User: What surface does this minibinder cover on its target, a HEPN AbiU2-like domain-containing protein from Gammaproteobacteria?

Target: MNKETEKILNDLKLSIDEAARHREIWWELGVSENRTKFKKEFESEEYNYYLHASYEAHSLAMLLALGRIFDNDSRSSSIRSLKDNLTANGHTRIVDIISQSLHSYSTSVQKVLDIRSKIIAHTDMRYDDRSVLRDNSLSPDEIKDLIFAVRETYYVVLRHFFLNTKQHPDGSFGESAIKVLTKLQA

Starting binder: GGSGEEAEEEYKKFYKFLFNTLMFVDFLFDNGELKLSQEDFDKFYEELIDSENIPDVIAIVEKYFAKAA

Here is the predicted structure of the unmutated complex.
Amino acid sequence: MNKETEKILNDLKLSIDEAARHREIWWELGVSENRTKFKKEFESEEYNYYLHASYEAHSLAMLLALGRIFDNDSRSSSIRSLKDNLTANGHTRIVDIISQSLHSYSTSVQKVLDIRSKIIAHTDMRYDDRSVLRDNSLSPDEIKDLIFAVRETYYVVLRHFFLNTKQHPDGSFGESAIKVLTKLQA
Amino acid sequence: GGSGEEAEEEYKKFYKFLFNTLMFVDFLFDNGELKLSQEDFDKFYEELIDSENIPDVIAIVEKYFAKAA
């Protein structure tokens, strides 16, 4: 595998990890039953500014990381540039696997790219996660499934070329968010 | 038509099965539950990557699971 492909894969790892970590925290702060379970904390004048701002910051970072992963600019480190580089080097079978593993998510990807364009176009406008996701019909489950699919696709590519790649455990950032919420109740 | 839609569904079904298989065997190997040398696992993974249909995937899995036994 050449140095350019290796650089693309290393950059993709960072973006995928970023999307996954922010999704975990975003999920626990605003999607899961924790909003109901910790209702006092989410409505408390003591904590609500932080919890609201934290929720929105993580959802924004998650969506921007996904936008980088699926960027259409072939000069950036994205799934597109990975596929282009692999094709140019004769790795057509792995390109087919990447394409097919992500095919069913093409609508979700387009929604993410549309949201990114709206965020960039409205630089002086406060980001509002619930309105942005609702207005673009992008569900939390779609986001979760997209991140899982791209991460698993990435690991298939790594295993194909590196052979000794160990997958990292999931869940640590979400568990940490729950521990913070639990501390606020005490 | 029917045949074009059927071919697309079979193609999607195959890649879904292949992708799930790749994830599963990678998990087993990383956790030490698939008793293959690194060299044999590399061959196994590459044979899966090159498979063309579900029966091929199954035959490849059976071959290497027997070797790991």

Model: Two binder helices cover a helical face where the target's hydrophobic I97 and V156 lie among R93, Q100, E152, R159 and H160. All structures and binding changes here are computed predictions, not measurements. Each round modifies the parent, the best design so far.

User: What does D26→S do in the binder's first helix?

Model: D26 forms a salt bridge with the target's R159. Computed binding goes up, and S26 is kept. Serine still rests against R159, so a small neutral group may fit here better than a charged one.

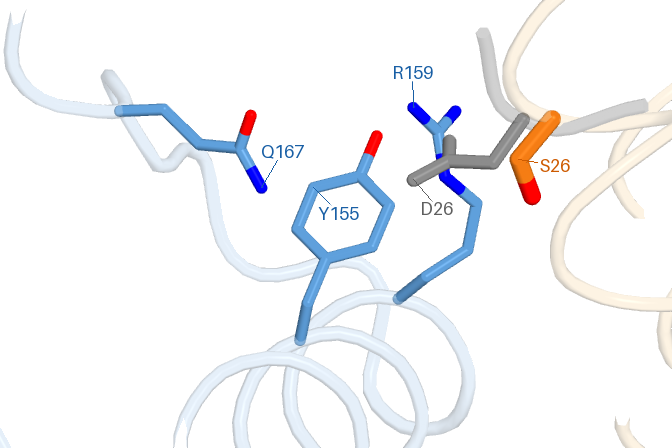
D26→S near target Y155, R159 and Q167, with the old side chain gray, the new one orange and target residues blue. Here and below, any dashes link polar atoms that lie close in one sampled model; the text counts only contacts that most of the models share.

User: And F19→T, on the same helix?

Model: F19 lies against the target's S101, E152, T153 and V156. The modelled interface deteriorates sharply, so F19 stays. No reliable binding arrangement emerges, probably because threonine cannot replace the ring's broad nonpolar surface.

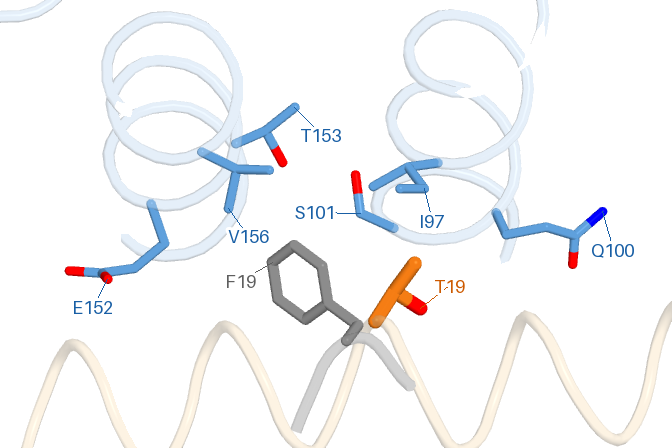
F19→T with target I97, Q100, S101, E152, T153 and V156.

User: What about D30→L?

Model: D30, late in the first helix, makes a salt bridge to the target's R159. Leucine is predicted to be strongly deleterious and is dropped. The binder's placement becomes uncertain, suggesting that this charge pair helps anchor it.

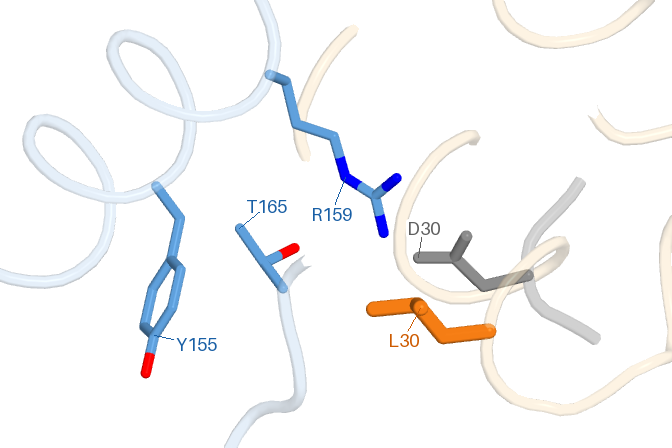
D30→L with target Y155, R159 and T165.

User: How does D30→N/F41→N fare?

Model: Both residues meet the target's R159, D30 through charge and F41, from the second helix, through packing. Computed binding falls steeply, and the parent stands. The binder cannot be placed with confidence. Losing either the charge or the ring could be responsible.

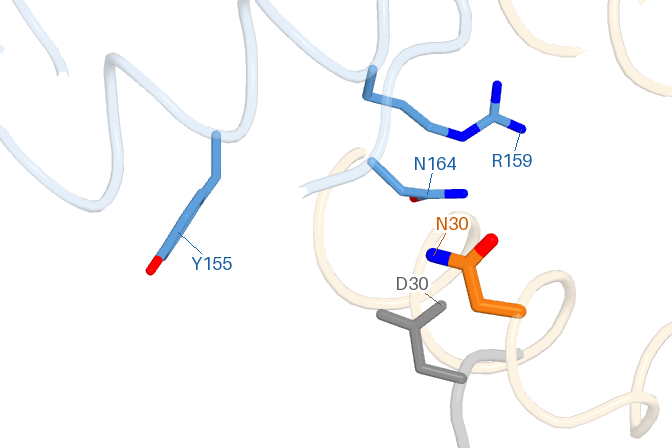
D30→N with target Y155, R159 and N164.

User: What happens with D42→N?

Model: D42, in the second helix, touches the target's F162. The change is predicted to stabilize the complex and carries forward. Asparagine touches the same residue, so contacts do not explain the gain, though a neutral amide may be easier to hold beside a nonpolar surface.

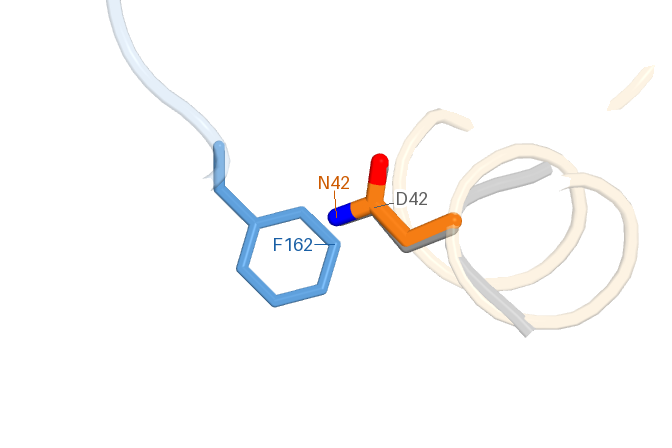
D42→N beside target F162.

User: And Y15→I/F27→K?

Model: In the parent's first helix, Y15 lies on the target's D96, I97 and Q100, while F27 has no persistent contact. The modelled interface improves greatly, and both changes are kept. I15 retains those partners and adds R93, while K27 stays off the target. Binder Y11 moves from Q100 to hydrogen-bond with D96, K12 reaches Q100, and L18 and I49 leave I97. Compact isoleucine may seat the helix better, but this round cannot separate the two changes.

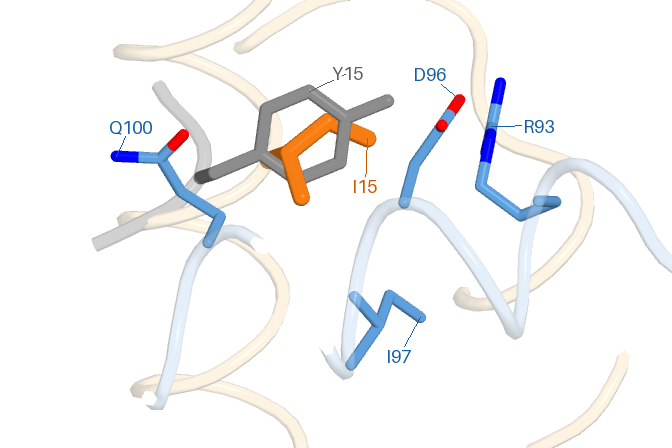
Y15→I with target R93, D96, I97 and Q100.

User: What does adding a hydroxyl with F14→Y do?

Model: F14, in the first helix, leans on the target's R93. Computed binding goes down, so phenylalanine remains. Tyrosine hydrogen-bonds to R93, but that arginine loses its packing with binder positions 14 and 15, apparently a poor trade.

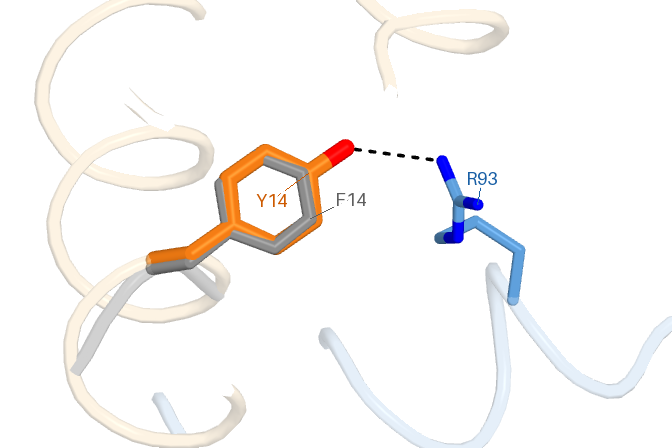
F14→Y beside target R93.

User: How about F19→V?

Model: F19 now spans the target's I97, S101, E152, T153 and V156. Valine is predicted to be deleterious and is not kept. It reaches only I97, Q100 and S101, and binder L22 slips off the target's V156. It seems too short to bridge both target helices.

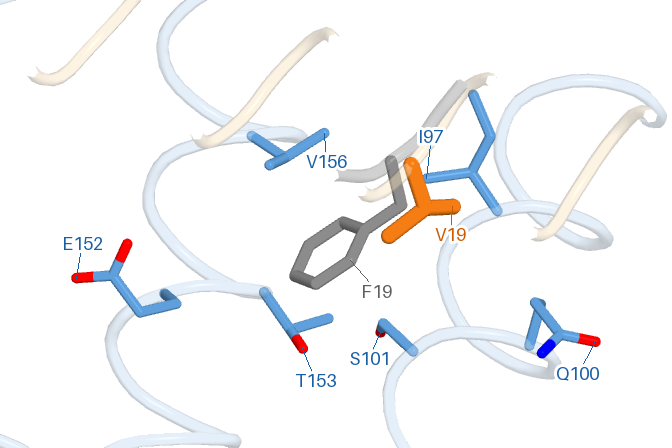
F19→V with target I97, Q100, S101, E152, T153 and V156.

User: And S26→D in the current parent?

Model: S26 touches the target's R159 and hydrogen-bonds to it. Aspartate is predicted to destabilize the complex severely, so serine stays. The salt bridge returns, but binder D30 loses its bond to the target's Q167 backbone, and binder I15 and Q38 lose D96 and N164 respectively. Neighboring carboxylates at 26 and 30 may repel each other.

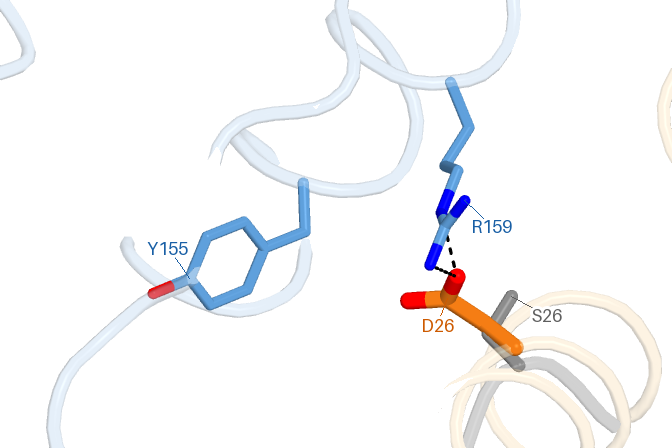
S26→D with target Y155 and R159.

User: What follows from I15→H?

Model: I15 nestles among the target's R93, D96, I97 and Q100. Computed binding drops a long way, leaving the parent in place. Histidine hydrogen-bonds to R93 but loses D96, and nearby contacts largely revert to the pattern seen with tyrosine. This spot seems to prefer an aliphatic side chain to a polar ring.

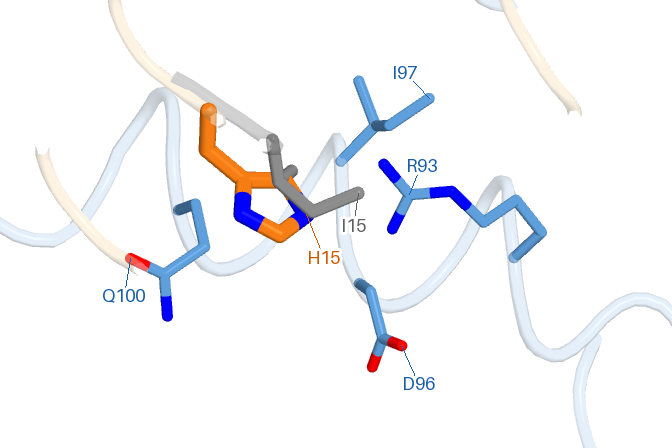
I15→H with target R93, D96, I97 and Q100.

User: What about S51→D, in the binder's loop?

Model: S51 hydrogen-bonds through its backbone to the target's R93. The change is predicted to be highly deleterious and is discarded. Aspartate instead touches the target's H91 and bonds to the backbone of T92 and R93. Binder I15, F19 and L22 each lose some packing, so the new attachment may pull the first helix out of position.

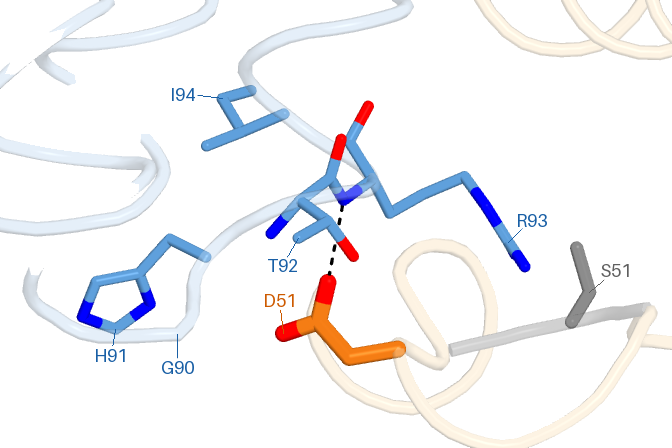
S51→D with target G90, H91, T92, R93 and I94, the old binder overlaid on the new pose.

User: And Q38→E, in the second helix?

Model: Q38 rests against N164 in a target loop. The modelled interface deteriorates, and glutamine is retained. Glutamate finds no lasting contact, perhaps because its charge favors water.

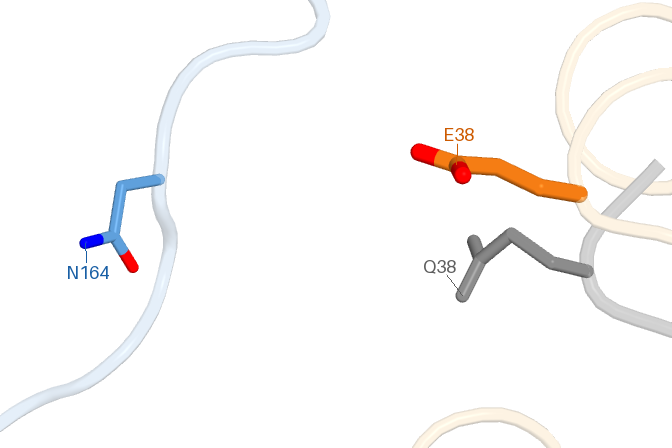
Q38→E beside target N164.

User: How does N42→M compare?

Model: In this parent, N42 touches the target's L163. Computed binding goes far down, so N42 stays. Methionine meets F162 instead and the binder shifts, breaking the bond between its S26 and the target's R159 and losing packing on D96 and V156. Accommodating the longer side chain probably displaces these contacts.

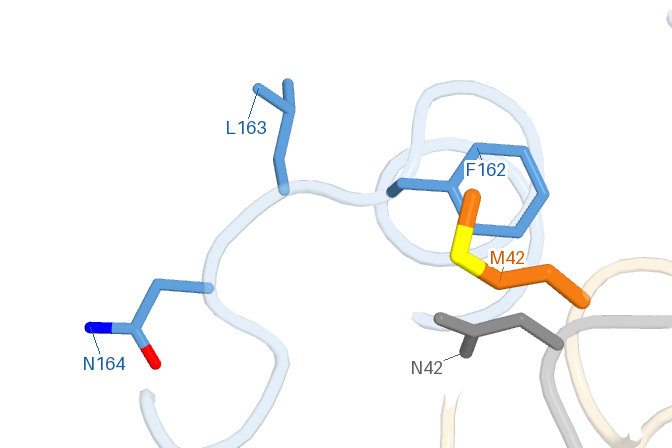
N42→M with target F162, L163 and N164.

User: What does I49→R do?

Model: I49, in the second helix, contacts the target's I94 and bonds through its backbone to R93. Arginine is predicted to destabilize the complex greatly and is rejected. It keeps the backbone bond but leaves I94 for H160, while binder I15 and L22 lose packing. A long cation seems ill suited to this nonpolar contact.

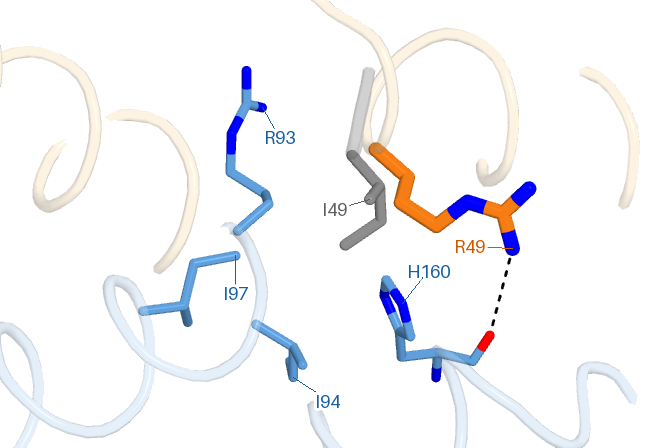
I49→R with target R93, I94, I97 and H160.

User: And S26→M?

Model: This removes the hydroxyl that bonds to the target's R159. Computed binding declines, and the parent is unchanged. Methionine spreads across the target's Y155, V156 and R159, but the added packing apparently does not repay the lost hydrogen bond.

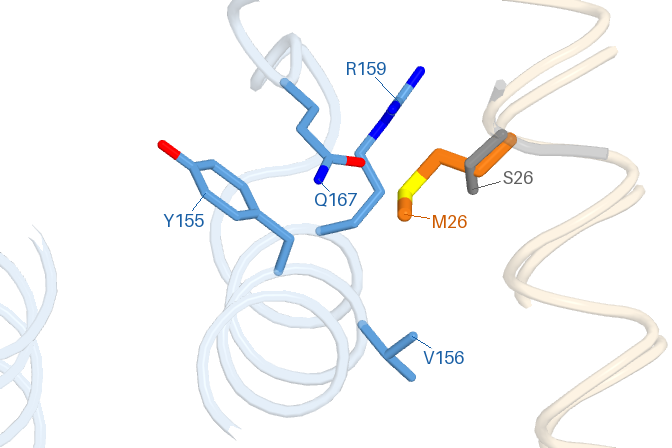
S26→M with target Y155, V156, R159 and Q167.

User: What about S26→Q?

Model: A longer polar side chain replaces serine against the target's R159. The modelled interface deteriorates badly, so S26 remains. Glutamine preserves the hydrogen bond, yet binder L22 loses the target's V156 and D30 loses the Q167 backbone. Small size therefore seems to matter alongside hydrogen bonding.

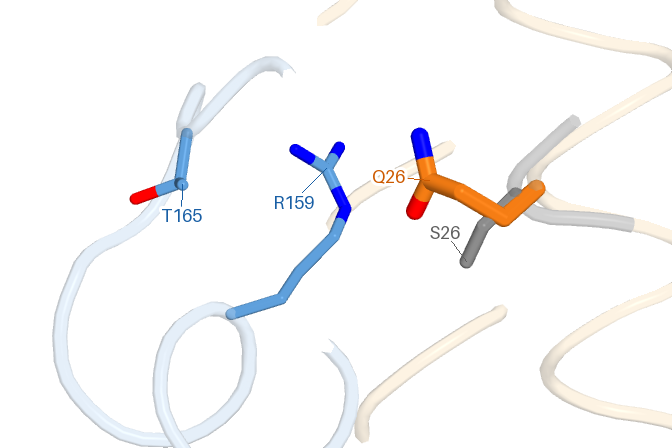
S26→Q with target R159 and T165.

User: Which design ranks highest overall?

Model: The one carrying Y15→I/D26→S/F27→K/D42→N, whose predicted binding is far better than the start's and whose interface is modelled with confidence.

Its sequence: GGSGEEAEEEYKKFIKFLFNTLMFVSKLFDNGELKLSQEDFNKFYEELIDSENIPDVIAIVEKYFAKAA

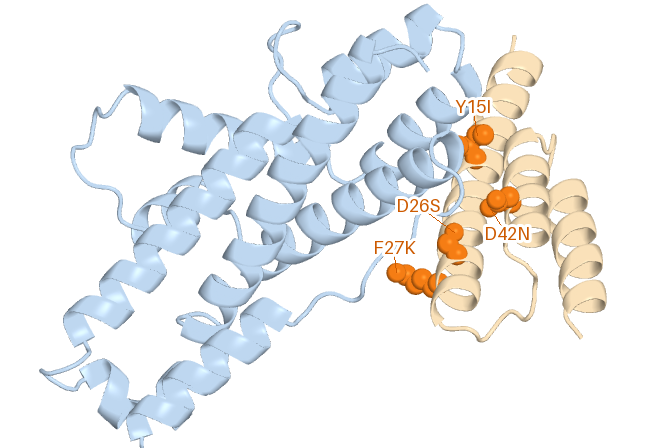
The whole complex, with the target pale blue, the binder pale orange and side chains that differ from the start as orange spheres.

User: So what does this target want from a binder?

Model: The predictions favor a hydrophobic center, with a large ring at binder position 19 bridging the target helices that bear I97 and V156. Around the target's R93 and I94, they favor phenylalanine at binder position 14, isoleucine at 15 and 49, and backbone hydrogen bonds from 49 and 51. The gain with I15 comes together with K27, whose own contribution is unknown.

Around the target's R159, the preferred binder has a carboxylate at 30 and a small neutral serine at 26, with F41 and Y45 alongside, though neither ring is tested alone. Neutral amides at 38 and 42 suit the target's L163 and N164.

The predictions disfavor shrinking 19, enlarging 26, removing the charge at 30, placing methionine at 42, or adding charge at 38, 49 or 51. A new hydrogen bond or salt bridge repeatedly fails to raise computed binding when existing packing is lost with it.